# Designing a minibinder against a PemK/MazF family toxin

The target was a PemK/MazF family toxin from a type II toxin-antitoxin system of *Limosilactobacillus fermentum*.

Target sequence: MRNTNVKPGELYLFEFWYQNNKRREPYGKIRPVLIMEVKKDKLLLAQVTSQYDKKSDYIKLQYSPIKDWEEAQLLKPSWIDMGQNSLRFVNRHEANLKKIGSLTPEDILRAVNYWHHHKEWQQKFIKEHPQPKEPTRNKQKEGPKHGR

The starting binder had 94 residues: MEEEISKSFLSLLETVFKWYEEKAKKKEKVFISSKYLKSIFNFFLSLADKKEKIDKDLKKELEKAMKAYKQNPEGFLPFLKTMRKVLKILEENF

The two are predicted to dock like this:
């Protein structure tokens, strides 16, 4: 059984399995992940990325920075996606994991803070930055009927 | 699902509390930001209220320990001990 020594707070390279779609990624994608929880048959993972700058200000509010990325043995500044819909359960026995390192305690605490608050922050952002609605047609007409 | 994922953070917090305890035993200067203390405290209270397993005396003990730590860094180890006590009770009741 692979990955029997996986522990919460550790970072791993995680390989996504890709079967028949050779046009896009015949070998699958390898991404860093944070181990959130180890269950008997499942792991809860959060994705780690260095691609932060191109995300919207709204989405950035769920991305927890890893300040001590060198101590965690990451190759460059990285962030953890702590969004409610971004955490993933995977089958523990089918996961192909290679250990990278471990988060420092402060980076773990920061991630907890982002998980706990990101929805509140995002709701506040929406109120303070209302998005203009894009009209489909300003001249869509059906003559008003009145009166009579 | 939000509650299930929130329970997963107990495993992460256990790792953190063990690290801080080890550093404090070695007399290293470590601190938890007051911002994170408040978030962790509110998180524990939310879980405790749902489980009815953290009695009023333990909640008051945790509040007292957090206040003492905020006033004096020497309160850090007693605060960690109280936090781990609460964490253990929560883990046993999930």
């Amino acid at each position: 059984m692979r990955n029997t020594n996986v522990k919460p707070g550790e970072l791993y390279l995680f390989e996504f399995w890709y079967q028949n779609n050779k046009r896009r990624e015949p070998y699958g994608k390898i991404r860093p992940v944070l181990i959130m929880e180890v269950k008997k048959d499942k792991l809860l993972l959060a994705q780690v990325t260095s691609q932060y700058d191109k995300k919207s200000d709204y989405i950035k509010l769920q991305y927890s920075p890893i300040k001590d990325w060198e101590e965690a043995q990451l190759l460059k500044p990285s962030w953890i996606d702590m969004g409610q819909n971004s955490l993933r359960f995977v089958n523990r026995h089918e996961a192909n994991l290679k250990k990278i390192g471990s988060l420092t305690p402060e980076d773990i605490l920061r991630a907890v803070n982002y998980w706990h608050h990101h929805k509140e922050w995002q709701q506040k952002f929406i109120k303070e930055h209302p998005q203009p609605k894009e009209p489909t047609r300003n001249k869509q007409k059906e003559g008003p009927k009145h009166g009579r | 699902m939000e509650e299930e994922i929130s329970k997963s953070f107990l495993s992460l917090l256990e790792t953190v509390f063990k690290w801080y305890e080890e550093k404090a035993k070695k007399k290293e200067k470590v601190f938890i930001s007051s911002k994170y203390l408040k978030s962790i405290f509110n998180f524990f209270l939310s879980l405790a209220d749902k489980k009815e397993k953290i009695d009023k005396d333990l909640k008051k003990e945790l509040e007292k320990a957090m206040k003492a730590y905020k006033q004096n860094p020497e309160g850090f180890l007693p605060f960690l001990k109280t936090m781990r006590k609460v964490l253990k009770i929560l883990e046993e009741n999930f």

The site comprised a target helix, from Pro105 to His117, and neighboring strands and loops bearing Pro8, Met36, Glu37 and Leu44. The binder met it with two helices. Each design edited the best so far, called the template, and was compared with it. All structures and binding changes were computed, and none was confirmed by measurement.

## 1. L12F and Y36F

With L12F and Y36F, predicted binding weakened greatly. Binder Leu12 had packed against target Pro8, Met36 and Ile108, while binder Tyr36 had hydrogen-bonded to target Arg110. Crowding at 12 or the missing hydroxyl at 36 may have mattered, but no reliable binding arrangement emerged to distinguish them.

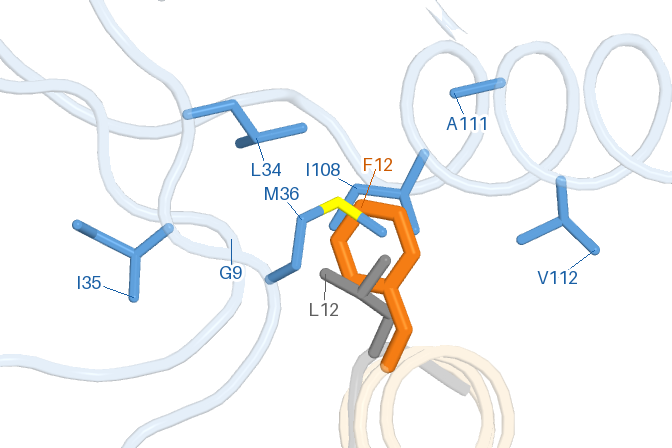
L12F near target Leu34, Met36 and Ile108, with the old side chain gray, the new one orange and target residues blue. The close-ups each come from a single predicted structure, whose polar contacts are dashed; the description keeps to bonds found in a majority of the models.

## 2. L12I and V16A

L12I and V16A improved predicted engagement of the target. Binder Ile12 kept leucine's partners and added target Gly9 and Leu34, while the smaller Ala16 retained target Pro105 and Ile108 but released Leu109. Binder Thr15 gained a hydrogen bond to the backbone of target Pro8. Together, the edits perhaps seated the first helix more snugly. This became the template.

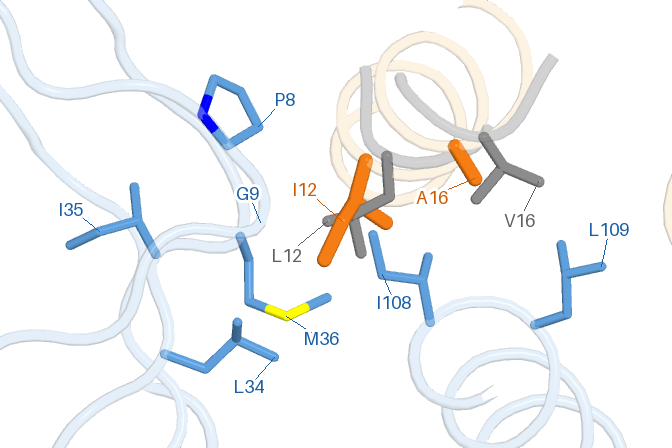
L12I and V16A near target Pro8, Leu34 and Ile108.

## 3. E4L and A16F

Carrying E4L and A16F, the modelled complex appeared far less stable, and the binder's placement was uncertain. Leucine could not reproduce the salt bridge from binder Glu4 to target Lys39, and phenylalanine may have overfilled the space beside target Pro105 and Ile108. Either could have been responsible.

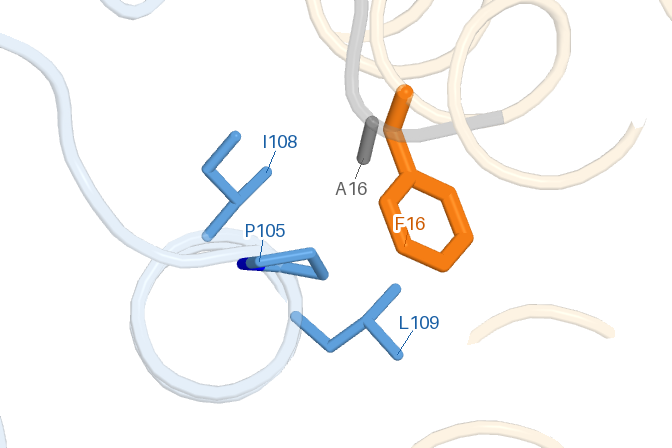
A16F near target Pro105, Ile108 and Leu109.

## 4. I40Y

Placed in the template, I40Y seemed unfavorable to predicted binding. Binder Ile40, in the second helix, had rested on target Leu109. Tyrosine kept that contact, bonded to the same residue's backbone and reached target Val112. However, binder Ser39 and Phe43 lost packing against target Asn113 and Val112, respectively, suggesting that the ring displaced its neighbors.

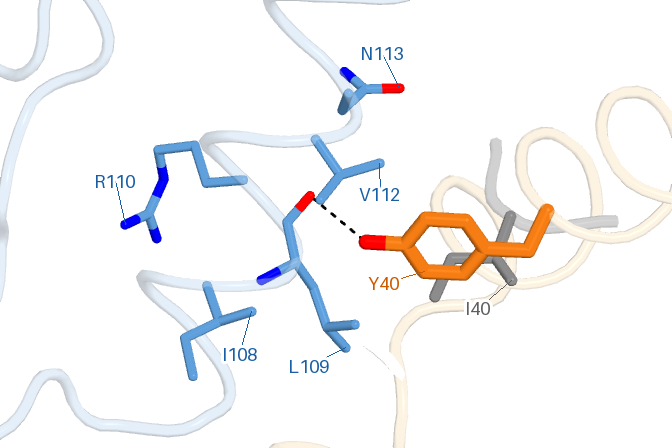
I40Y near target Leu109, Val112 and Asn113.

## 5. F9R and K35Y

The binder was changed by F9R and K35Y, and predicted binding was impaired. Binder Phe9 had occupied a hydrophobic patch of target Met36, Met82, Leu87, Val112 and Trp115. Arginine kept only Trp115 of these, hydrogen-bonding to its backbone and to target His116. Binder Tyr35 packed on target Asn113, which lysine had only grazed. The new contacts probably could not repay the lost nonpolar packing.

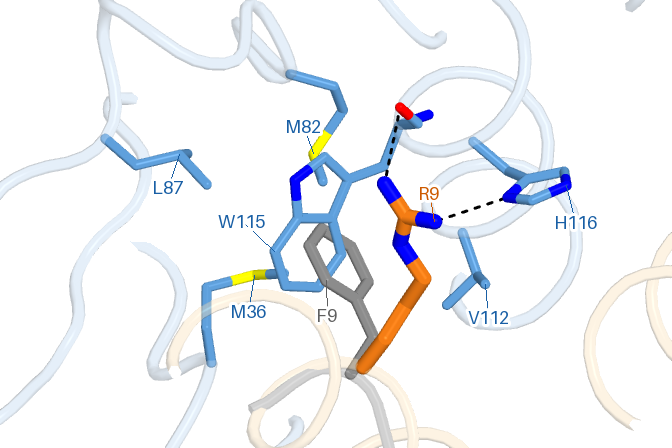
F9R near target Met36, Val112, Trp115 and His116.

## 6. Y36Q and F43L

With Y36Q and F43L, predicted binding weakened. Binder Gln36 bonded to the backbone of target Glu106 but gave up tyrosine's contacts with target Arg110 and Asn113. Binder Leu43 made no lasting contact where phenylalanine had covered target Val112 and His116. Both losses plausibly loosened the second helix.

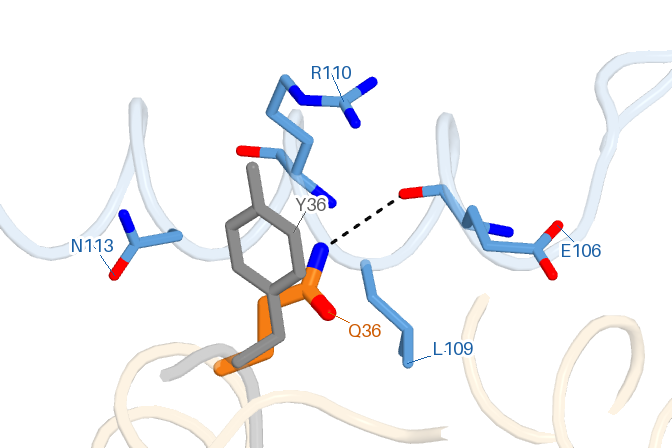
Y36Q near target Glu106, Leu109, Arg110 and Asn113.

## 7. S8Y

The predicted effect of S8Y was better engagement. Binder Ser8 had hydrogen-bonded to target Glu37. Tyrosine exchanged that bond for packing across target Glu37, Lys39, Leu44 and Phe89, and the broader coverage likely outweighed the loss. S8Y was carried forward.

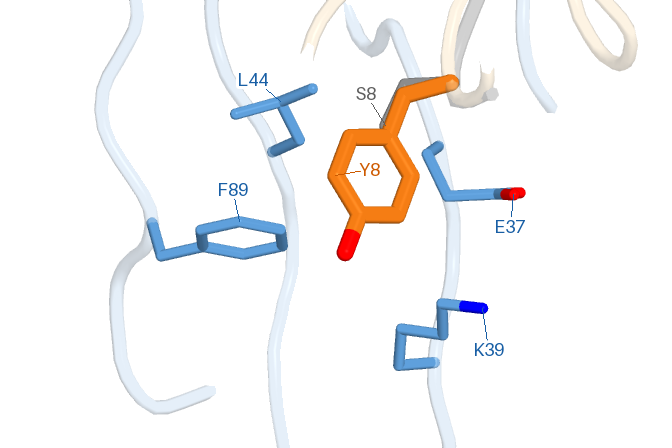
S8Y near target Glu37, Lys39, Leu44 and Phe89.

## 8. M1N and Y8G

Carrying M1N and Y8G, the modelled complex appeared more stable. Neither residue at binder position 1 held a steady contact. Gly8 surrendered the ring's packing and merely brushed target Met36, Glu37 and Leu44, while binder Glu4 regained contact with target Phe89. The contacts did not readily explain the gain. Both edits entered the template.

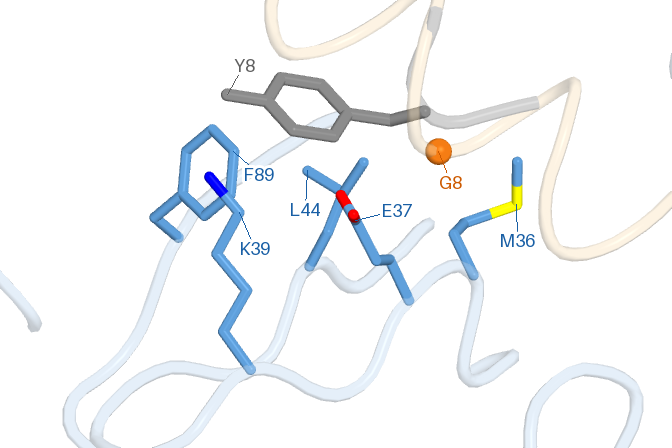
Y8G near target Met36, Glu37, Leu44 and Phe89.

## 9. Y20Q

Y20Q seemed highly unfavorable to predicted binding. Binder Tyr20 had spanned target Pro105 and Leu109, whereas glutamine reached only Pro105. A flexible, polar side chain was probably a poor substitute for a broad ring over these nonpolar residues.

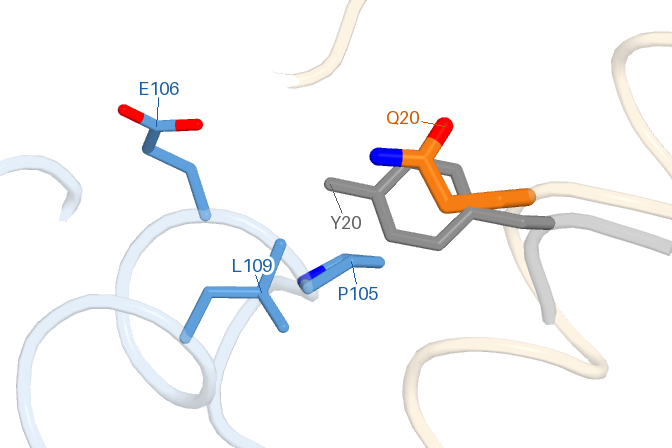
Y20Q near target Pro105, Glu106 and Leu109.

## 10. I12A

I12A was followed by a large impairment of predicted binding. Binder Ile12 had nestled among target Gly9, Leu34, Met36 and Ile108. Alanine scarcely reached target Pro8 and Ile108, and binder Thr15 lost its hydrogen bond to the Pro8 backbone. The lone methyl group likely left a hydrophobic pocket unfilled.

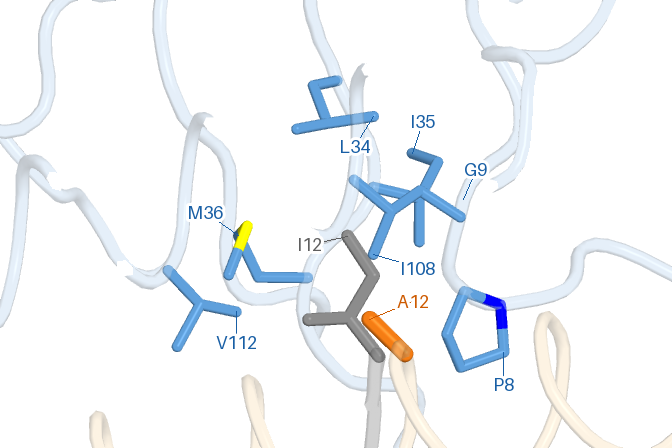
I12A near target Gly9, Leu34, Met36 and Ile108.

## 11. F9L, F31E and S46Y

With F9L, F31E and S46Y, predicted binding improved. Binder Leu9 lost target Met82 and Leu87 but, unlike arginine earlier, preserved packing on Met36 and Val112 as well as Trp115. Binder Tyr46 lay against target His116, which serine had hardly reached, and binder position 31 stayed out of steady contact. The added ring may have helped, though no edit was tested alone. All three were retained.

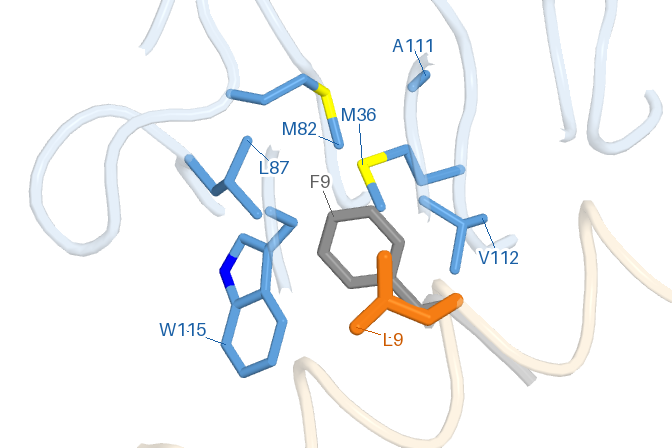
F9L near target Met36, Val112 and Trp115.

## 12. I32V and Y36N

I32V and Y36N improved predicted engagement. Binder Val32, in the loop, largely withdrew from target Leu109. Binder Asn36 gave up target Arg110 and Asn113 but hydrogen-bonded to target Glu106, as did binder Tyr20 and the backbone of binder Ser33. Binder Phe17 now reached target Leu109. The two smaller side chains may have allowed this reorganization, and the design became the template.

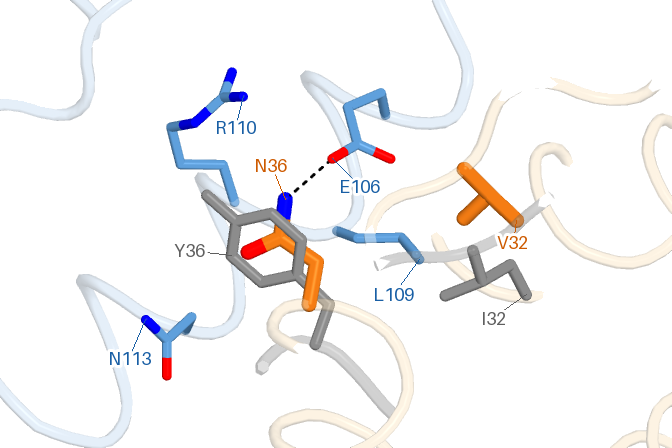
Y36N and I32V near target Glu106, Leu109 and Arg110.

## 13. F43M

Carrying F43M, the modelled complex appeared less stable. Binder Met43 touched target Val112 and His116, just as phenylalanine had. Nearby hydrogen bonds were gained, but binder Ile40 lost target Leu109. A rigid ring may have supported the second helix better than a flexible chain.

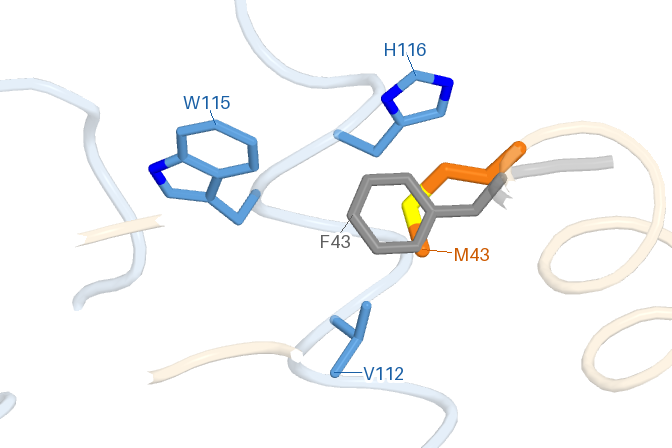
F43M near target Val112, Trp115 and His116.

## 14. G8V and E31D

Together, G8V and E31D seemed strongly unfavorable to predicted binding. Binder position 31 still only skimmed target Glu106. Binder Val8 pressed on target Met36, Glu37 and Leu44, while binder Glu4, Leu9 and Ser11 each lost packing. Since tyrosine had been accommodated here, size alone was an unlikely cause; valine's branching close to the backbone may have pushed the helix away.

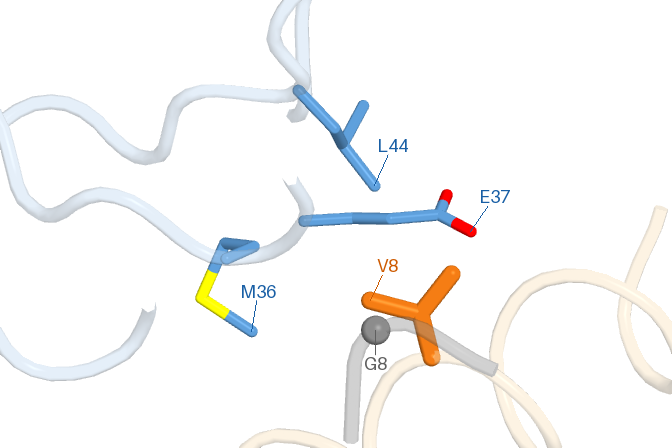
G8V near target Met36, Glu37 and Leu44.

## 15. L9V, S39Y and F43H

The binder was changed by L9V, S39Y and F43H, and predicted binding fell sharply. Binder Val9 kept leucine's partners, but Tyr39 lost serine's hydrogen bond to target Asn113. Binder His43 bonded to target His116 while abandoning Val112, and binder Tyr46 lost His116. Disruption along the second helix was a plausible cause, though the three edits could not be separated.

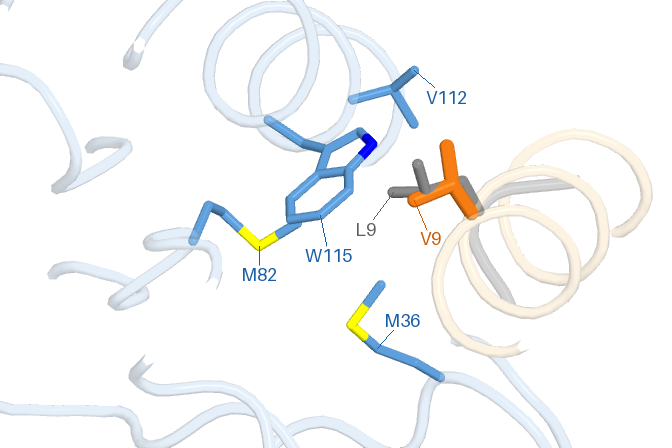
L9V near target Met36, Val112 and Trp115.

## What the target wanted

Design 12 was the best overall, with a confidently modelled interface and far better predicted binding than the start. It carried M1N, S8G, F9L, L12I, V16A, F31E, I32V, Y36N and S46Y.

Final sequence: NEEEISKGLLSILETAFKWYEEKAKKKEKVEVSSKNLKSIFNFFLYLADKKEKIDKDLKKELEKAMKAYKQNPEGFLPFLKTMRKVLKILEENF

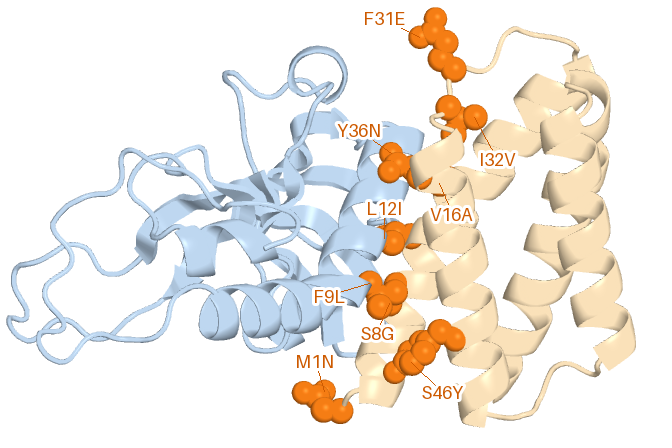
The final complex, with the target pale blue, the binder pale orange and side chains differing from the start as orange spheres.

The predictions favored fitted hydrophobic side chains at the center: binder Leu9 and Ile12 against target Met36, Ile108, Val112 and Trp115, with small Ala16 alongside and Ile40 on target Leu109. They favored aromatic rings at binder 20, over target Pro105 and Leu109, and at 43, over target Val112 and His116. The best design also placed binder Tyr46 on that histidine, used short polar Asn36 and Ser39 to bond with target Glu106 and Asn113, and kept the salt bridge from binder Glu4 to target Lys39. Binder position 8 accommodated glycine or tyrosine.

The clearest edits to avoid were alanine at binder 12, glutamine at 20, tyrosine at 40 and methionine at 43. Valine at 8, arginine at 9 and phenylalanine at 12 or 16 were also suspect, although each was tested only alongside another edit.